Engineer: The target's only tryptophan sits in a loop just past a run of arginines, at the site in question. The protein is a cupin 2 conserved barrel domain from Sphaerobacteraceae, and the binder is an 89-residue minibinder.

Target: MEREMTVVDLAELAASGGSGAIFARETADLDLNLVRFAPGSGVGEHVNREVDVAVIVLDGEGVLTVDGAEHPLRAGRATIIPKGVRRAIRATGDVPLVYVTVHRRRRRLWPSTPDRQA

Starting binder: QNYKRYLFDFASGTKIELKQISPNIYKFRARGQEYILVLDDKGEVAALFRLADVDEEDIIRKYKRKYEVKLNLKLIKEFLEEWLKDYIG

Folding the sequences together gives this model.
């Protein structure tokens, strides 16, 4: 299968608005998401059990909470959130928080096969 | 055709519409990608595939059941909500 490549302008995409993952691209190896949250919004506490997640902040301010510890986010900051930890991200400040997530593509989201067939 | 559709709204602003394609198999689109959701005999999620990674007809042939499965909508929504969070943090 021919592999398609596009170059996107993340700043232009973020300026268009929207909430949560406003742009996504998946390949065989990687999953990339552009994420936008207005001040005061974000993603609540959860655990990603399968993959480590790189977070790269492009604009705005926020807080990453990992197992109760707070880490300020702002443009230019990045981290890799290990799988298995409790995490949350909240936008703060007076402009939207914009960041990119990148993680390994899961080959099969849930590899289980149904136990029975009728 | 009387195959069913179920619309879910999530706190992130995402909407997911499950579109039935067999008695126990549904398709949906999220974030520009299509997925195939397979339910077990209790109406709970048994498998989730990216359409780009599989042959849709092969999945249907391998996993479809003869008879309709009663959906556990609460548990399906809970699964999808947690799954969506994986994309954004």
């Amino acid at each position: 299968m021919e592999r398609e490549m596009t170059v996107v302008d993340l700043a232009e995409l973020a300026a268009s608005g929207g909430s949560g993952a406003i742009f996504a691209r998946e390949t065989a190896d990687l999953d990339l998401n552009l994420v936008r949250f207005a001040p005061g919004s974000g993603v609540g506490e959860h655990v990603n059990r399968e993959v480590d997640v790189a977070v790269i902040v492009l604009d705005g301010e926020g807080v990453l909470t990992v197992d109760g510890a707070e880490h300020p986010l702002r443009a230019g900051r990045a981290t890799i959130i290990p799988k298995g930890v409790r995490r949350a991200i909240r936008a703060t400040g007076d402009v939207p928080l914009v960041y990119v997530t990148v993680h390994r593509r899961r080959r099969r989201l849930w590899p289980s096969t149904p136990d029975r067939q009728a | 055709q009387n195959y069913k559709r179920y619309l879910f709204d999530f706190a992130s602003g995402t909407k997911i519409e499950l579109k039935q394609i067999s008695p126990n198999i549904y398709k949906f689109r999220a974030r520009g990608q299509e997925y195939i959701l397979v339910l077990d005999d209790k109406g709970e999620v048994a498998a989730l595939f990216r359409l780009a990674d599989v042959d849709e007809e092969d999945i249907i042939r391998k996993y479809k059941r003869k008879y309709e499965v009663k959906l556990n909508l609460k548990l399906i929504k809970e699964f999808l909500e947690e799954w969506l969070k994986d994309y954004i943090g």

Analyst: All structures and binding effects here are computed and would need experiments to confirm them. The starting binder has no reliably predicted pose. Each mutant is compared with the parent, the best design so far.

Engineer: What does S12F do?

Analyst: It is computed to be favorable and becomes the parent. Phe12, in a binder loop, rests against target Phe37 and hydrogen-bonds through its backbone to Ser19. Aromatic packing, which serine cannot offer, may help settle the pose.

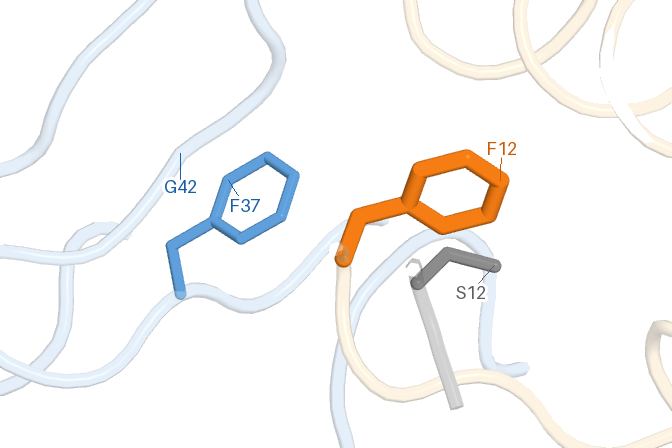
S12F near target Phe37 and Gly42, with the old side chain gray, the new one orange and target residues blue. Only one of the repeated predictions is pictured each time, with dashes for its possible hydrogen bonds; only those that persist from model to model count as bonds in the text.

Engineer: And I88M, in the binder's terminal loop?

Analyst: The modelled interaction gets stronger, so it stays. Isoleucine touches target Gly20, Phe37 and Val43. Methionine trades Phe37 for Ala21 and Val35, keeping the backbone hydrogen bond to Tyr99. Its flexible, unbranched chain probably fits this hydrophobic patch better.

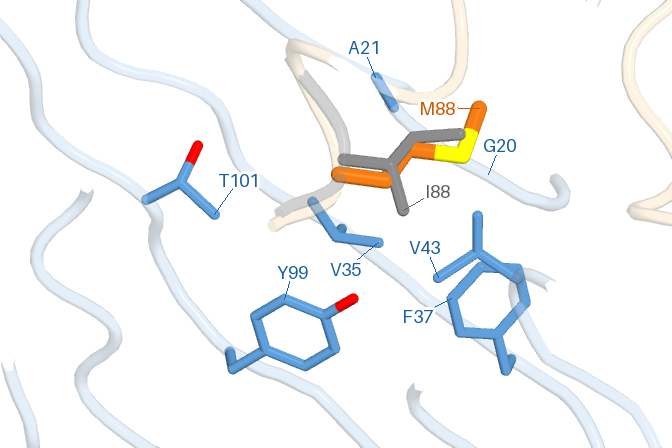
I88M among target Gly20, Ala21, Val35, Phe37, Val43 and Tyr99.

Engineer: What about D86Q, in the second helix?

Analyst: This mutant is a better predicted binder and becomes the parent. Aspartate lies against target Asn48 and Arg106, with a backbone hydrogen bond to Asn48. Glutamine keeps that bond, adds one to Arg106 and reaches Pro111. Its extra length may matter more than a negative charge.

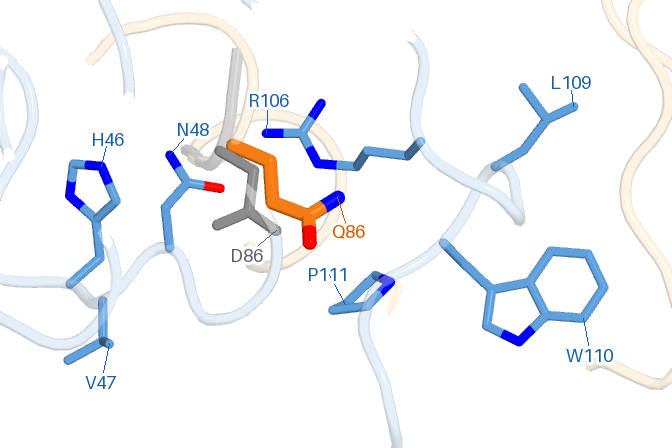
D86Q beside target Asn48, Arg106 and Pro111.

Engineer: How does R50S fare, in the fifth strand?

Analyst: Predicted binding is essentially unchanged, and the parent stands. Binder Arg50 forms a salt bridge with target Glu26 but sits near the positive Arg105. Serine makes no lasting contact, so perhaps attraction and repulsion roughly cancel in this parent.

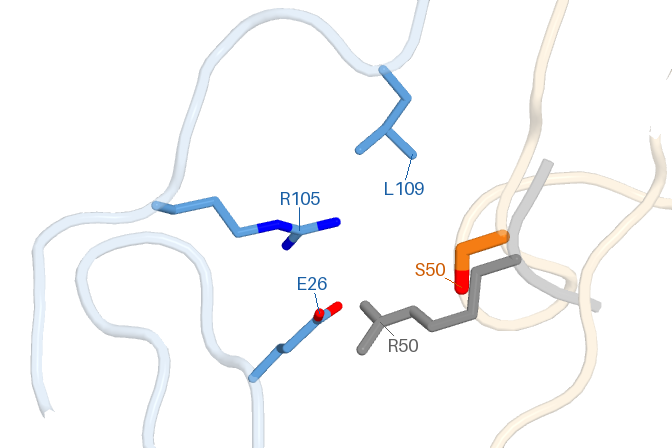
R50S near target Glu26, Arg105 and Leu109.

Engineer: Suppose the substitution is M88W?

Analyst: It is predicted to bind much worse and is dropped. Tryptophan keeps most of methionine's contacts but loses target Val35. Despite some gains elsewhere, binder Arg31 loses its backbone bond to Ala24, and binder Gln86 its bond to Asn48. The rigid ring may be too bulky to seat without disturbing its neighbors.

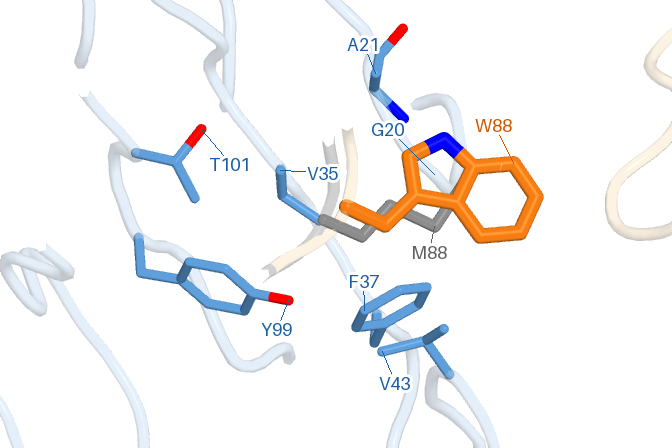
M88W among target Gly20, Ala21, Val35, Phe37 and Val43.

Engineer: What happens with F49E and L51A together?

Analyst: The pair is computed to be favorable, and both carry forward. Before and after, binder position 49 only grazes target Leu109, and loop position 51 has no steady partner. The gains lie nearby: binder Ala46 makes a backbone hydrogen bond to Trp110, while binder Arg50 packs against Arg105 and bonds to the Arg106 backbone. The effect looks indirect, and neither substitution can be credited alone.

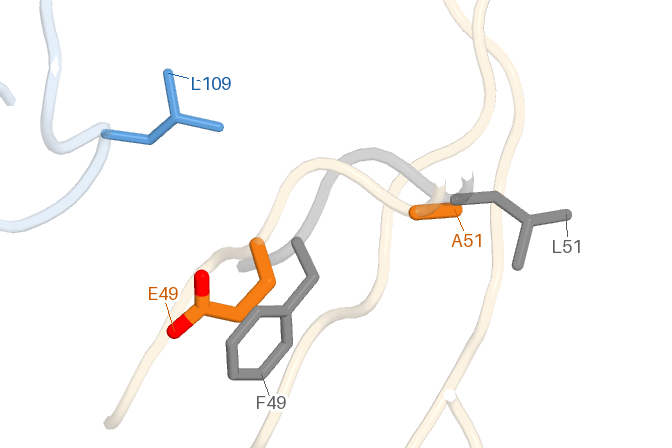
F49E and L51A with target Leu109.

Engineer: And L48F, on the same strand?

Analyst: It is computed to be neutral and is not kept. Leucine contacts target Leu109, and phenylalanine also reaches Trp110. Hydrogen bonds elsewhere are both gained and lost, with no net predicted benefit.

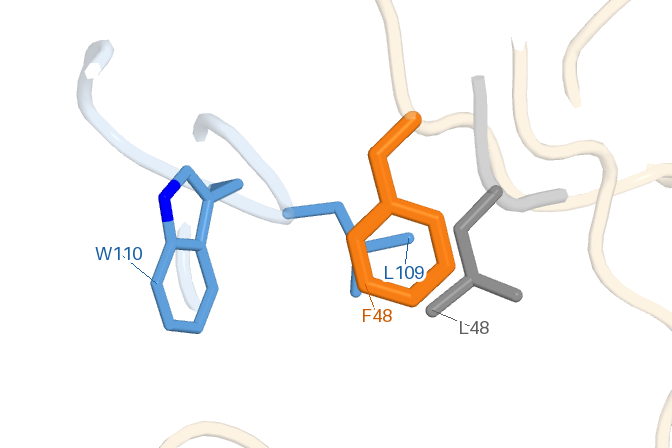
L48F beside target Leu109 and Trp110.

Engineer: How about R31I, Q33L and F79Y?

Analyst: The modelled interaction gets much weaker, so none stays. The binder's loop residue Arg31 has salt bridges to target Glu26 and Asp31 and hydrogen bonds to Asn33 and Ala24, whereas isoleucine merely brushes Ala24. Binder Leu33 rests on Glu26, without glutamine's bond to the Ala24 backbone. Binder Tyr79 loses phenylalanine's contact with Trp110. Putting hydrocarbon against an acidic patch is a plausible cost, though the effects cannot be separated.

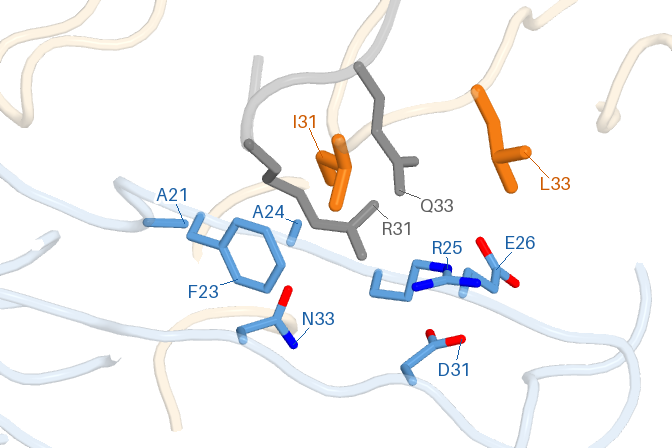
R31I and Q33L near target Ala24, Glu26, Asp31 and Asn33.

Engineer: What of T14S, L48F and L75K combined?

Analyst: This mutant is predicted to bind better and becomes the parent. Binder Ser14 loses threonine's hydrogen bond to target Ser19, position 48 still meets Leu109, and helix position 75 has no steady contact either way. Elsewhere, binder Phe12 gains a backbone bond to Gly20, Gln33 bonds to Glu26 and Phe79 reaches Pro111, while binder Arg31 loses its Glu26 bridge. L48F alone is neutral, so the benefit presumably needs at least one companion substitution.

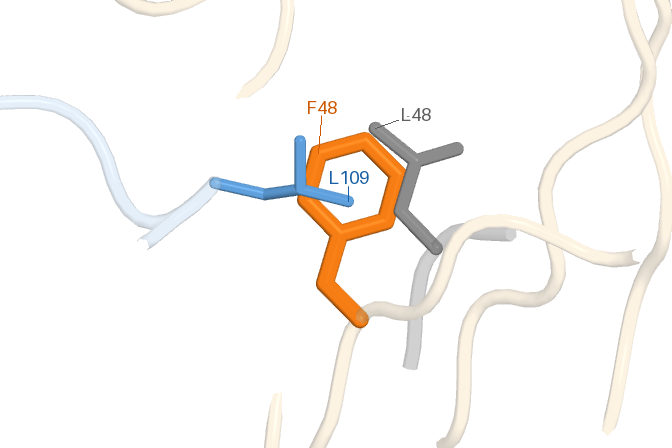
L48F against target Leu109.

Engineer: And S14L with F48R?

Analyst: The pair is computed to be strongly unfavorable and is discarded. Binder position 14 remains marginal, but Arg48 gives up phenylalanine's packing on target Leu109. The pose moves, and binder Tyr35 also leaves Leu109. A positive charge may suit this leucine in an arginine-rich loop poorly, though Leu14 could contribute.

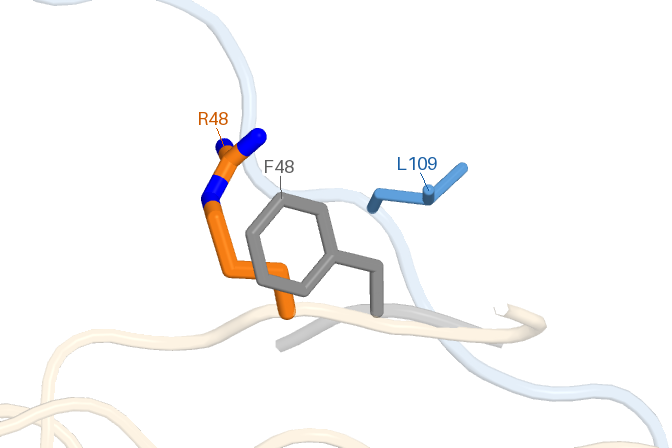
F48R beside target Leu109.

Engineer: What does R31Y do alone?

Analyst: It gives a far poorer predicted binder, so arginine stays. Tyrosine contacts target Ala21 and Ala24 and bonds to the Ala21 backbone, but forfeits the Asp31 salt bridge and Asn33 hydrogen bond. Together with the isoleucine mutant, this suggests that the site prefers arginine's charge and hydrogen bonding.

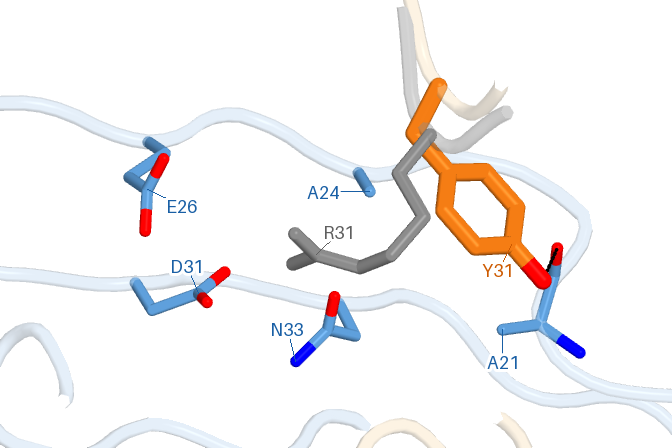
R31Y near target Ala21, Ala24, Asp31 and Asn33.

Engineer: How do R50V, K85N and Y87H fare?

Analyst: Together they are predicted to bind much worse, and the parent stands. Binder Val50 loses arginine's Glu26 bridge and Arg106 bond. In the helix, Asn85 lacks lysine's bond to the target Glu45 backbone, and His87 bonds to target Asp31 but loses tyrosine's contact with His103. All are smaller residues and the pose shifts, so no single cause emerges.

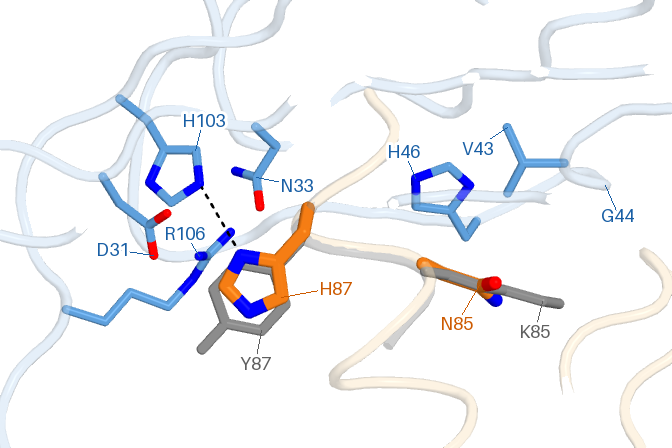
Y87H and K85N near target Asp31, Asn33, Val43, His46 and His103.

Engineer: And R50L, A52K and E82A?

Analyst: The modelled interaction is much weaker, and they are dropped. Binder Leu50 only skims target Glu26 and Leu109, Lys52 makes glancing contacts where alanine has none, and Ala82 loses most of glutamate's contact with Pro111. Losing arginine's polar contacts may matter, but is not isolated here.

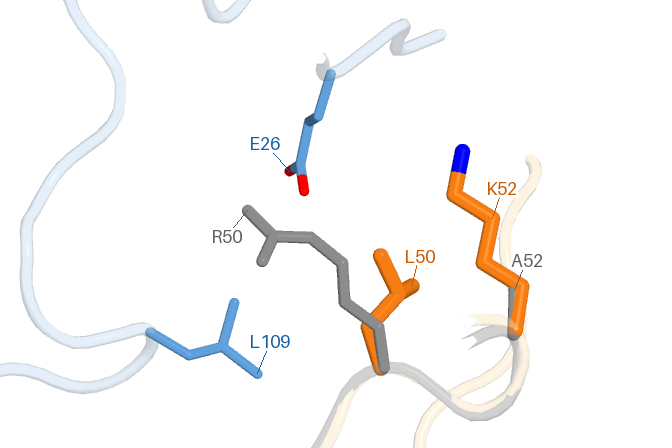
R50L and A52K near target Glu26 and Leu109, with the old binder laid onto the new pose.

Engineer: What about R50Q by itself?

Analyst: It is computed to be unfavorable and is not kept. Glutamine finds a hydrogen bond to target Arg116 but abandons Glu26, Arg105, Arg106 and Leu109. Arginine has more partners now than in the parent that tolerates serine, which may explain why replacing it now has a cost.

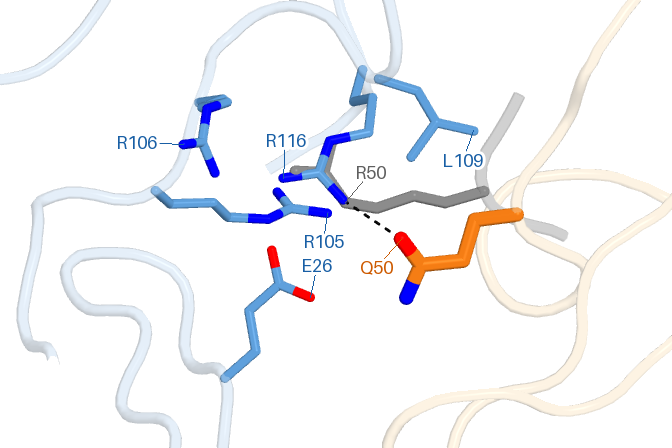
R50Q near target Glu26, Arg105, Arg106, Leu109 and Arg116.

Engineer: And G89D, at the binder's C-terminus?

Analyst: This mutant is predicted to bind far worse, so glycine remains. Aspartate keeps the backbone bond to target Arg87, adds a bond to His46 and touches Ile89. However, binder Lys85 loses its Glu45 bond and Met88 loses Val35. A side chain here may crowd the terminus out of position.

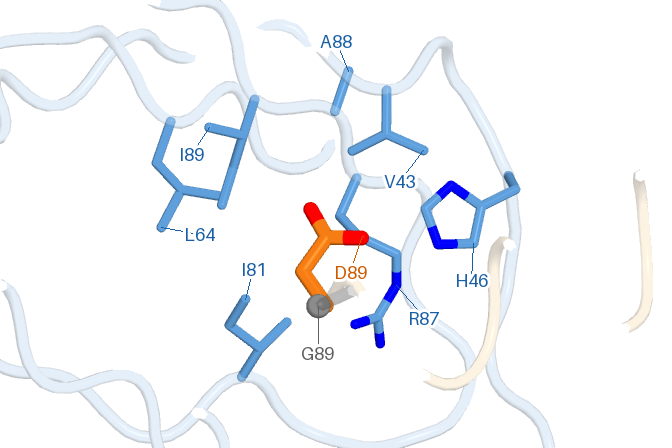
G89D among target Val43, His46, Arg87 and Ile89.

Engineer: What does R50W do?

Analyst: It makes a much poorer predicted binder and is discarded. Tryptophan still covers target Glu26, Arg105 and Leu109 and hydrogen-bonds to Glu26, but the salt bridge and Arg106 bond disappear. Bulk apparently cannot replace them in this parent.

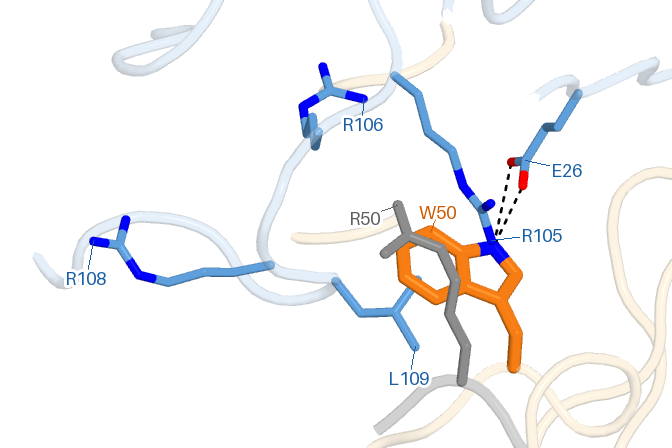
R50W near target Glu26, Arg105, Arg106 and Leu109.

Engineer: How about E49Q?

Analyst: The modelled interaction is about the same, so the parent stands. Both residues only graze target Leu109. Binder Arg31 regains its Glu26 bridge without evident benefit.

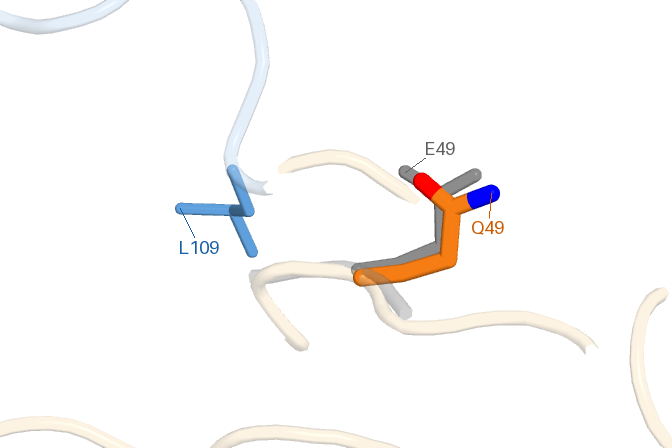
E49Q beside target Leu109.

Engineer: And E49K?

Analyst: It is computed to be neutral and is not adopted. Lysine also just brushes target Leu109, while binder Arg50 loses some packing against Glu26. Acidic, neutral and basic residues fare alike, so charge at binder position 49 seems unimportant.

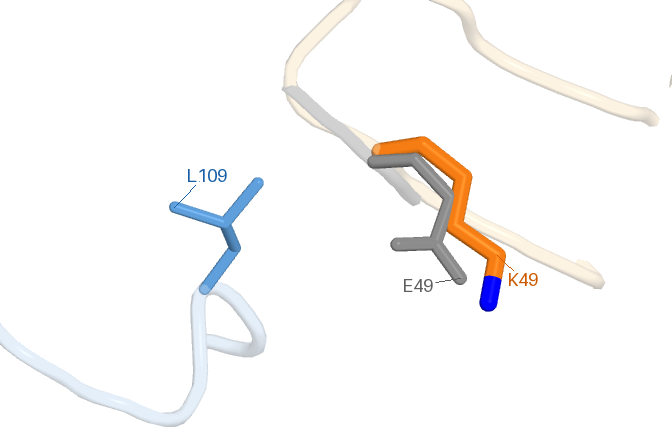
E49K beside target Leu109.

Engineer: Which design is best overall?

Analyst: The one carrying S12F, T14S, L48F, F49E, L51A, L75K, D86Q and I88M. It is a far better predicted binder than the start, with a confidently modelled interface.

Final binder: QNYKRYLFDFAFGSKIELKQISPNIYKFRARGQEYILVLDDKGEVAAFERAADVDEEDIIRKYKRKYEVKLNLKKIKEFLEEWLKQYMG

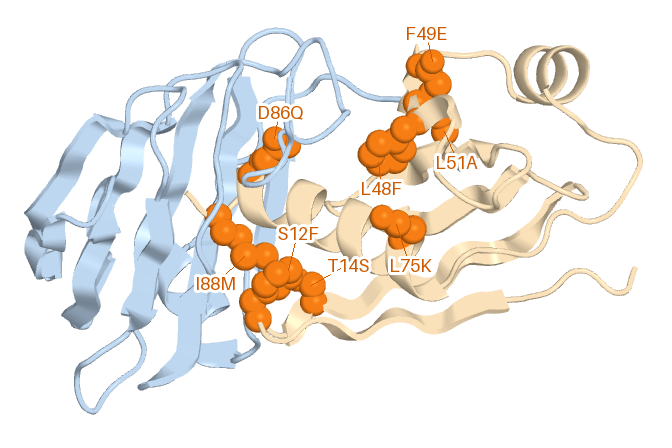
The final complex, with the target pale blue, the binder pale orange and side chains that differ from the start as orange spheres.

Engineer: So what does this target want from a binder?

Analyst: The predictions favor a binder whose tail runs along the barrel strands, making backbone hydrogen bonds to target Thr101, Tyr99 and Arg87. On the binder, that means glutamine at 86, flexible methionine at 88 and glycine at 89, with Lys85 and Tyr87 also in contact, though never changed singly. An aromatic at 12 suits target Phe37. Hydrophobic binder residues Tyr35, Val45, Phe48, Phe79 and Trp83 cover the target's Leu109, Trp110 and Pro111 loop. Arginines at binder positions 31 and 50 meet target Asp31 and Glu26, the latter counting once it also engages Arg106. Position 49 tolerates either charge.

The predictions argue against tryptophan at 88, aspartate at 89, uncharged replacements for those arginines in the final design, and possibly positive charge at 48.